Fitting a nanobody to ribosomal protein bS6

An exposed β-sheet poses a mixed chemical problem. Its hydrophobic side chains lie among charged ones, so a binder must cover the former without stranding the latter away from water. The target here was such a surface on the small ribosomal subunit protein bS6 from Eubacteriales, and the binder was a 126-residue nanobody.

Target sequence: MAKMVNYESIFVVNPQLEDEKIKEIIEKMKSLVESNAQLEKIEEWGKKKLAYEIAKQKEGYYVLMQFTAEPNFPAELERVYKITEGVIRYLIVKRDEKE

Starting nanobody: QVQLVESGGGLVQAGGSLRLSCAASGLTSSILFMAWFRRAPGKEREFVAAILPKAGSTYYADSVKGRFTISRDHAKNTVSLQMNSLRPEDTAVYYCAAMVGIDGSRLDSLESYLYWGQGTRVTVSA

Here is the predicted structure of the unmutated complex.
């Protein structure tokens, strides 16, 4: 039985923060994943203006992480996202395993 | 705004295959995920598959894993669903959907998707 699962997470940082604070938040999340999982990719998509019509979405600084972790780690990542000032949205999803 | 148009539905015998396509137009740069949902007669829409086009990551409902493949066609605004080993319970109207922002953590929730196509019917006969 495989104990490691492939995950993907997108988190959105408040784009009004100073660039240095944005990078600090990104490094915090990167370090958390590196300490608890196998980080495979981190990619900053930068400031994006999303469709505004009905979505009620606003500009955000988007970051993608792909990592492999034990199934209990996503709950910890979610907890940290929720309590980190400046993280305004996030998504964590299980990727299908490579076979 | 984003517009989605499905195609490729039809009648097929159990064990057969179909390939659905979804063409996106409009403000397609705002799309984060593309997904397929389906609605069987008398039921609610249920998640089938999703793709994150920018990263190429794919996601499937357990009921279709190993049988269905979601992919991005070489045309960047088109997503396909290859459906193999079809069963009568796969009979449904299949809908293409687009997620343009994130507000939570659920790819399989209808509320995550702002834009929807009109649907294409798939009928799998015994």

All structures and changes in binding were computed, not measured. Numbering runs sequentially along each chain and follows no antibody scheme. Each round made replacements in the working design, the best nanobody up to that point.

1. The first round tried Y59Q/G101F. In CDR2, Y59 had hydrogen-bonded to target E8 and lain against target V93, K94 and R95, while G101 in CDR3 had grazed target L50. Taken as a whole, the variant was predicted to bind far less tightly than the start. It had no reliable pose. Losing the tyrosine's ring and hydroxyl was a plausible cause, though the replacements were not separated.

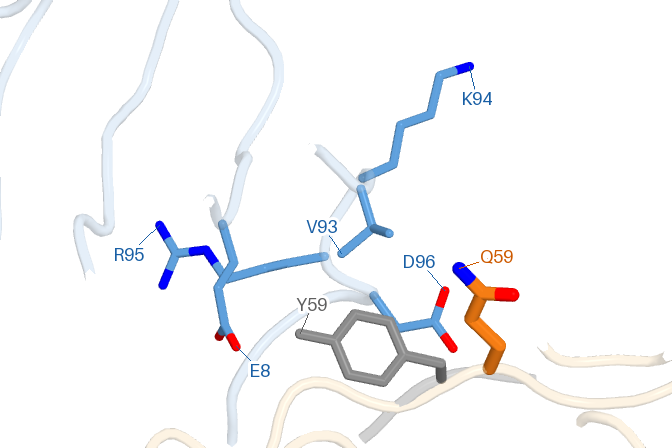
Y59Q near target E8 and V93 to D96, with the old side chain gray, the new one orange and target residues blue. Dashes in these pictures mark polar contacts in a single prediction; the description keeps to bonds found in a majority of the models.

2. S105P replaced a CDR3 serine that had brushed target L91 and I92. The predicted verdict was essentially unchanged binding, and serine stayed. Proline still brushed target L91, while binder Y59 lost contact with target K94. This peripheral position seemed to tolerate a stiffer backbone.

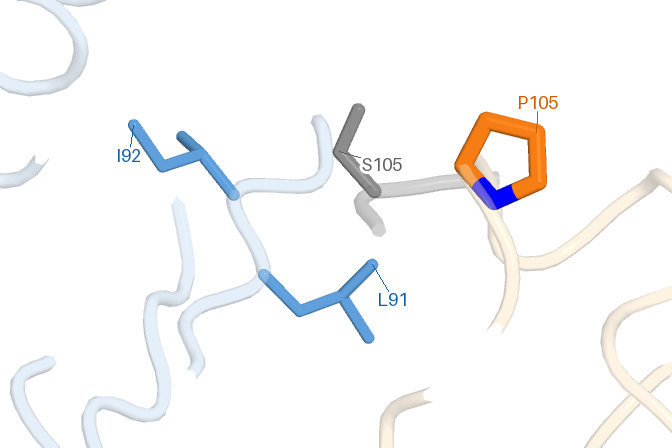
S105P beside target L91 and I92.

3. L52P replaced a CDR2 leucine that had rested on target W45. When scored, it was predicted to be strongly detrimental. No dependable pose emerged. Proline probably gave up hydrophobic contact with the indole and may also have distorted the loop.

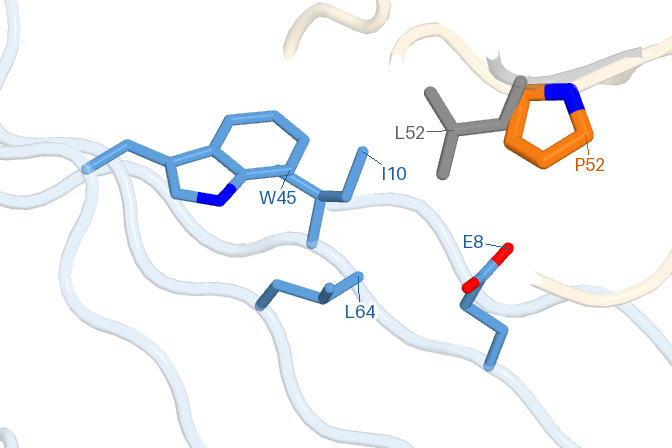
L52P laid onto the earlier pose, with target E8, I10, W45 and L64.

4. A55V/S57Q altered CDR2, where A55 had skimmed target E8, L64 and Q66, and S57 had hydrogen-bonded to target E8 and Q66. The pair was expected to render the binder less potent at binding. The complex could not be modelled confidently. Glutamine may have been too long to reproduce serine's bonds, but it was not tested alone.

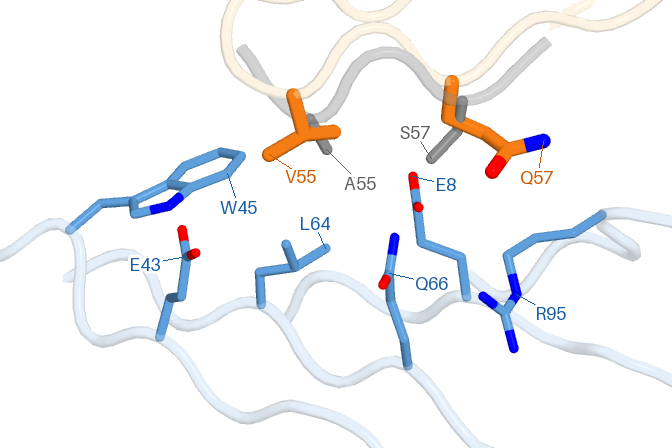
A55V/S57Q near target E8, W45, L64 and Q66.

5. I102Q changed a CDR3 residue nestled among target I10, V12, R89, Y90 and L91, with a backbone hydrogen bond to that arginine. Taken alone, it was predicted to bind far less tightly than the working design. Its placement was uncertain, but a polar amide likely suited this largely hydrophobic patch poorly.

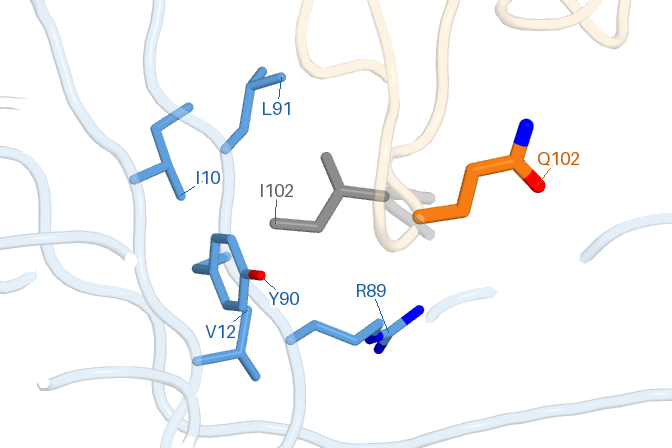
I102Q among target I10, V12, R89, Y90 and L91.

6. A55N/G104L enlarged two small residues: A55 had lightly touched target E8, L64 and Q66, and G104 in CDR3 had grazed target Y90 and L91. The computed verdict was greatly reduced binding. Without a trustworthy pose, the loss could not be assigned to either. The start remained the working design.

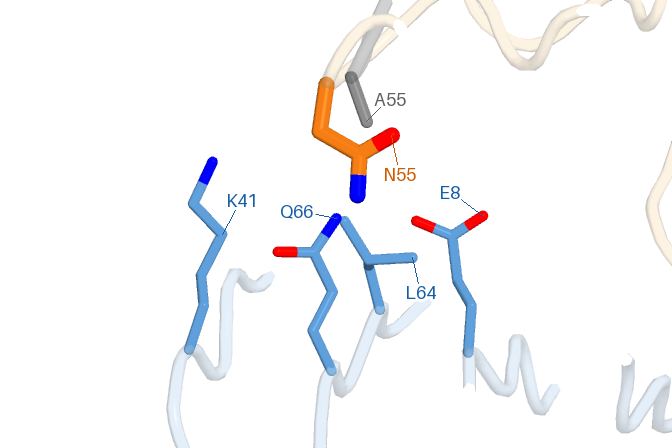
A55N laid onto the earlier pose, with target E8, K41, L64 and Q66.

7. G104T replaced the same glycine beside target Y90 and L91. The model scored it as beneficial, and it entered the working design. Threonine only grazed target Y90, so contacts did not explain the gain. It may have restrained a flexible loop.

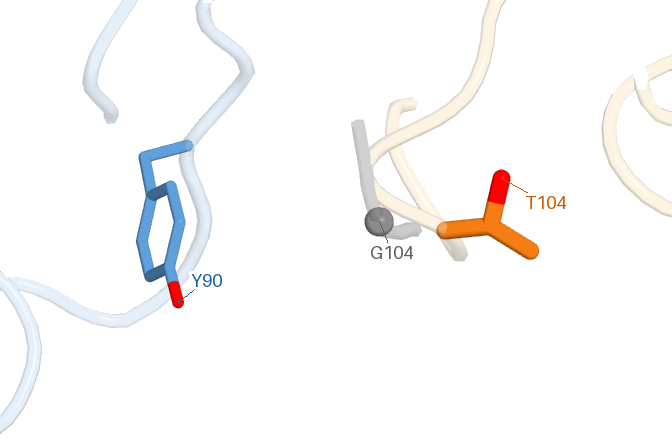
G104T beside target Y90.

8. K54V/D103E changed a CDR2 lysine lying against target W45 and a CDR3 aspartate salt-bridged to target K58. The pair was predicted to weaken binding and was dropped. V54 still met the tryptophan, while E103 paired with target R89 and hydrogen-bonded to target Y52. Binder Y59 lost contact with target R95. These exchanges pointed to no single cause.

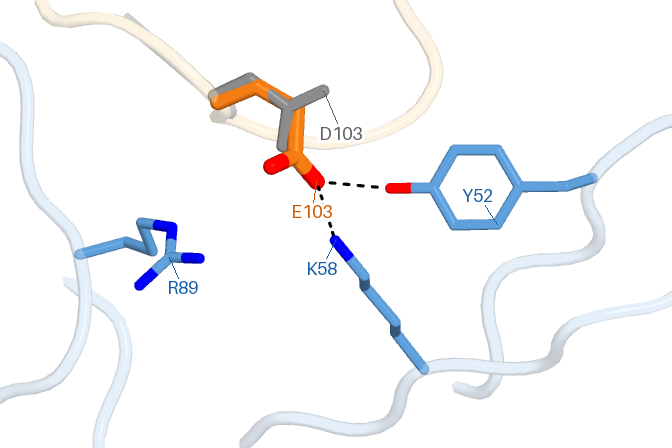
D103E with target Y52, K58 and R89.

9. K54I/G56A replaced the lysine on target W45 and a CDR2 glycine just reaching target E99. Taken together, they were predicted to loosen binding. I54 kept the tryptophan contact, and A56 had no steady partner. Lysine's charge or glycine's backbone freedom may have mattered.

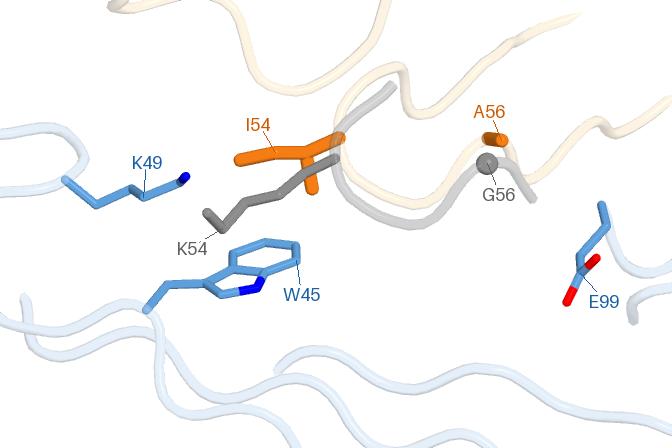
K54I/G56A with target W45, K49 and E99.

10. K54I/Y59R again replaced the lysine on target W45, along with the tyrosine contacting target E8, V93 and R95. The predicted verdict was sharply reduced binding, and no reliable pose was found. Since K54I had also appeared in the milder loss of round 9, suspicion fell on Y59R.

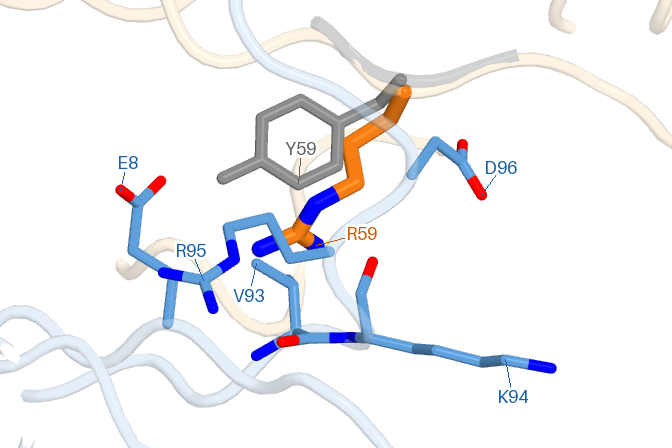
Y59R laid onto the earlier pose, with target E8 and V93 to D96.

11. A55E replaced the alanine bordering target E8, L64 and Q66. It scored as strongly detrimental to predicted binding and could not be placed confidently. A larger, acidic side chain may have been crowded here and repelled by target E8 and E43.

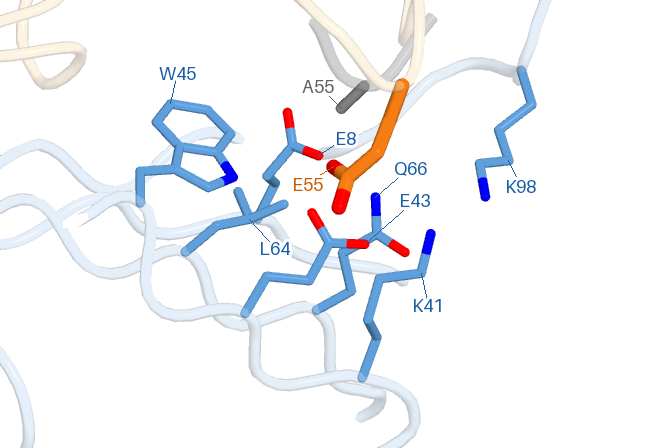
A55E laid onto the earlier pose, near target E8, E43, L64 and Q66.

12. A55V/S112N changed that alanine and a CDR3 serine with no steady target contact. The pair was expected to make the binder more potent at binding, and both were carried forward. V55 settled against target L64, N112 brushed target L91, and binder S105 gained contact with target Y90. Valine plausibly suited its leucine neighbour, although neither replacement was isolated. In hindsight, S57Q looked the likelier liability in round 4.

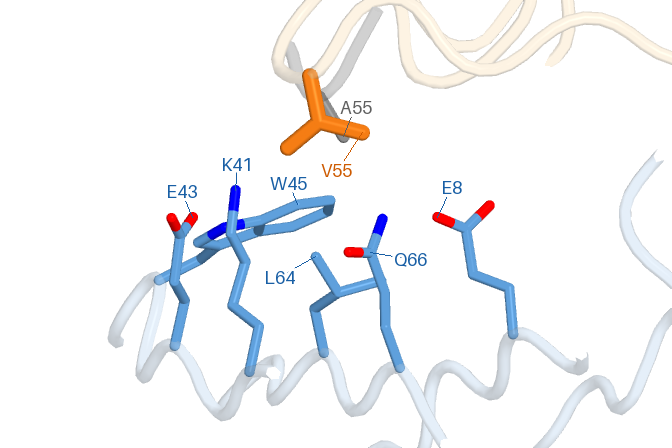
A55V near target E8, W45, L64 and Q66.

13. L32K/F33L altered CDR1, where L32 now lay on target W45 and F33 on target I10 and L91. Taken as a whole, this variant was predicted to bind far less tightly. No convincing pose resulted. Adding a charge and removing a ring may each have disrupted the hydrophobic cover.

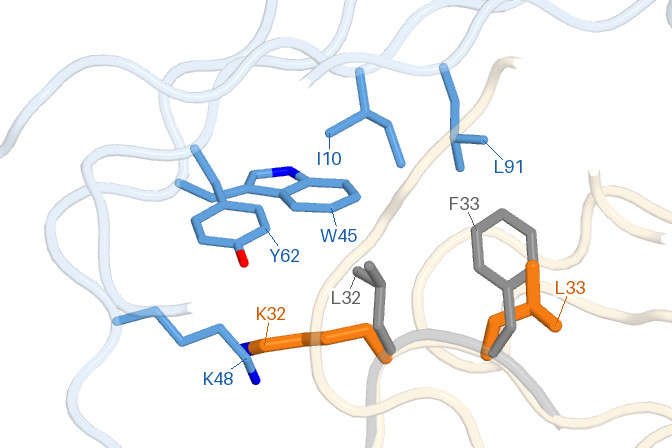
L32K/F33L laid onto the earlier pose, near target I10, W45, Y62 and L91.

14. T58I/L114D replaced a CDR2 threonine grazing target D96 and a CDR3 leucine that by now had no steady partner. The computed verdict was improved binding, and both joined the working design. I58 lay against target E97 and E99, with main-chain hydrogen bonds to target D96 and E97. Binder I51 and G56 also engaged target E99, and D114 formed a salt bridge with target K58. Backbone pairing and charge complementarity could each have contributed.

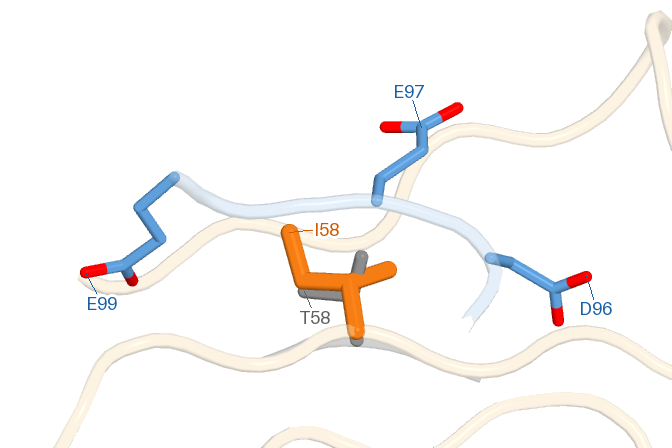
T58I beside target D96, E97 and E99.

15. F33M/G101F replaced the ring on target I10 and a glycine with a backbone hydrogen bond to target K58. The model scored the pair as detrimental. M33 had no steady contact. F101 reached target K48, K49, L50 and K58, but binder V100 lost its hold on target K48 and L50. The new ring may merely have displaced its neighbour while methionine gave up useful packing.

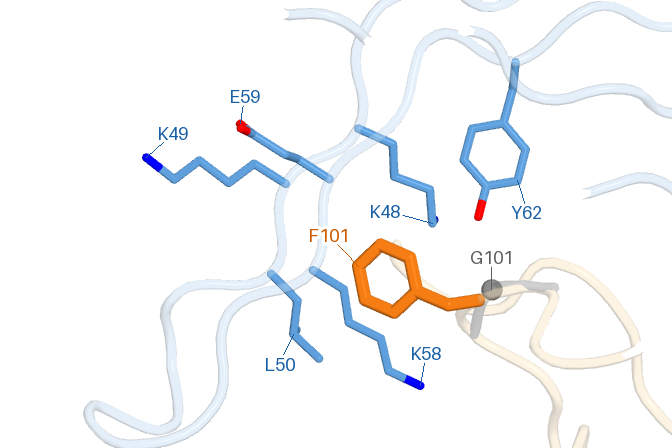
G101F near target K48, K49, L50 and K58.

16. K54L/Y115I changed the lysine on target W45 and a CDR3 tyrosine skimming target I54. The pair was predicted to render binding weaker. L54 still touched the tryptophan, I115 had no steady partner, and binder V100 lost contact with target L50. Every aliphatic replacement of K54 had accompanied a loss, though always with a second change.

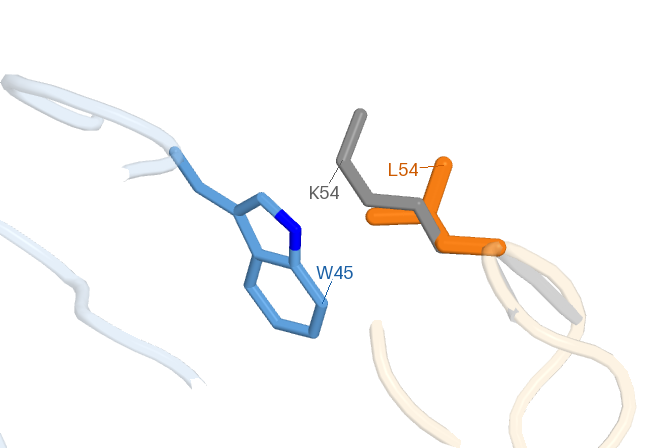
K54L beside target W45.

17. I102L/Y113F replaced the isoleucine now contacting target I10, Y62, R89 and L91, and a CDR3 tyrosine without steady contacts. The variant was predicted to bind about as tightly as the working design and was not kept. L102 lay against target V12, R89, Y90 and L91 and retained a backbone hydrogen bond to target Y62, while F113 stayed unengaged. The patch apparently accepted either aliphatic shape.

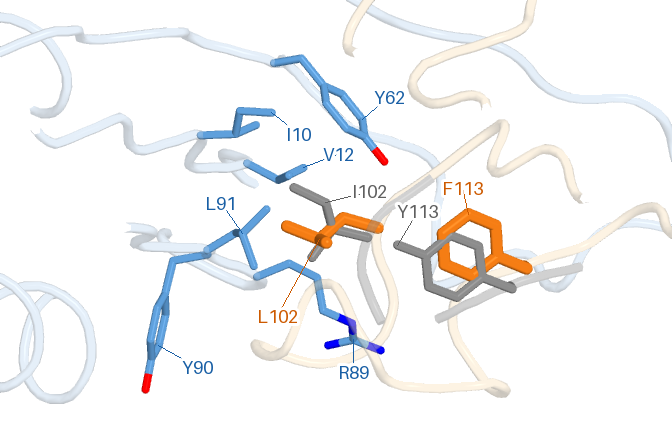
I102L/Y113F with target I10, V12, Y62 and R89 to L91.

18. I58H/Y59K changed adjacent residues: I58 had run along target D96, E97 and E99, and Y59 had engaged target E8 and V93 to R95. The predicted verdict was greatly reduced binding. H58 hydrogen-bonded to target D96, but K59 found no steady partner, and the main-chain pairing at binder positions 56 and 58 disappeared. Much of CDR2's grip seemed to have loosened.

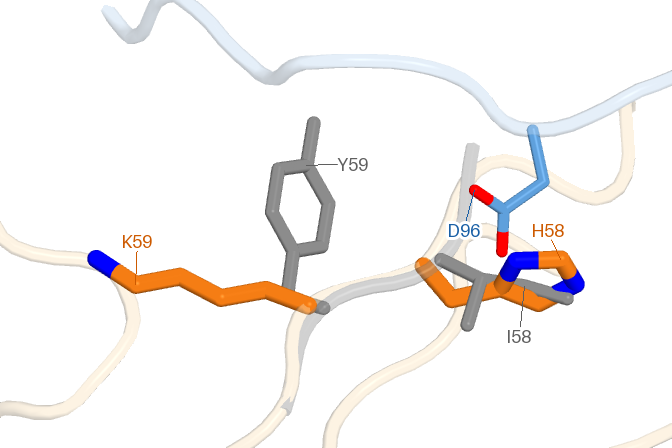
I58H/Y59K beside target D96, with the old binder laid onto the new pose.

19. Y59D/I102E replaced the tyrosine bonded to target E8 and the isoleucine over target I10 and L91. It scored as strongly detrimental in the model, with no reliable pose. One carboxylate probably faced a like charge and the other a hydrophobic patch, though their effects were not separated.

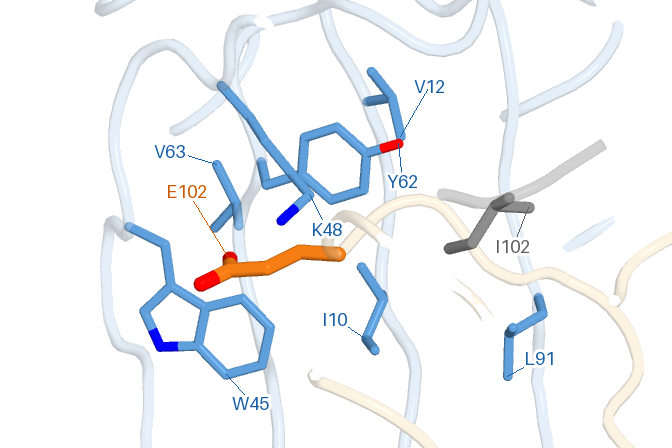
I102E laid onto the earlier pose, near target I10, V12, Y62 and L91.

The best design was that of round 14, carrying A55V/T58I/G104T/S112N/L114D. It was predicted to bind far better than the start, and its interface was modelled with confidence.

Final nanobody: QVQLVESGGGLVQAGGSLRLSCAASGLTSSILFMAWFRRAPGKEREFVAAILPKVGSIYYADSVKGRFTISRDHAKNTVSLQMNSLRPEDTAVYYCAAMVGIDTSRLDSLENYDYWGQGTRVTVSA

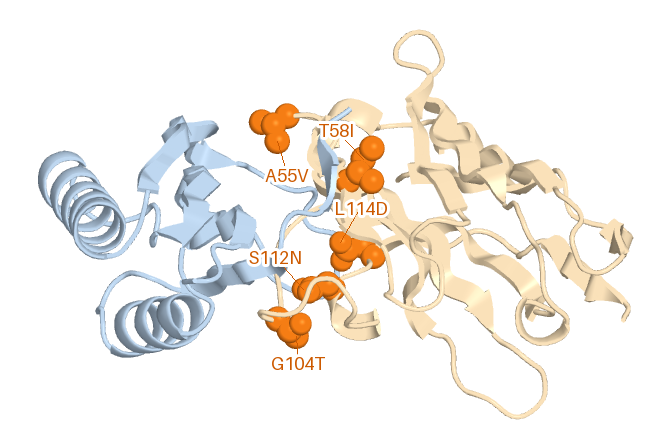
The final complex, with the target pale blue, the binder pale orange and side chains that differ from the start as orange spheres.

The predictions favored a hydrophobic centre: isoleucine or leucine at binder position 102 against target L91, and binder L32, F33 and L52 over target I10 and W45. They also favored tyrosine at binder position 59, which combined packing with a hydrogen bond to target E8, and the retention of binder K54 and S57.

Around that centre, the preferred binder had threonine at 104, a small hydrophobic side chain at 55 facing target L64, isoleucine at 58 along the target's acidic tail, and asparagine at 112 and aspartate at 114 near target K58. Of these, only threonine was tested alone. The predictions argued against proline at binder position 52, an acid at 55, polar or charged residues in the hydrophobic centre, and giving up the tyrosine at 59.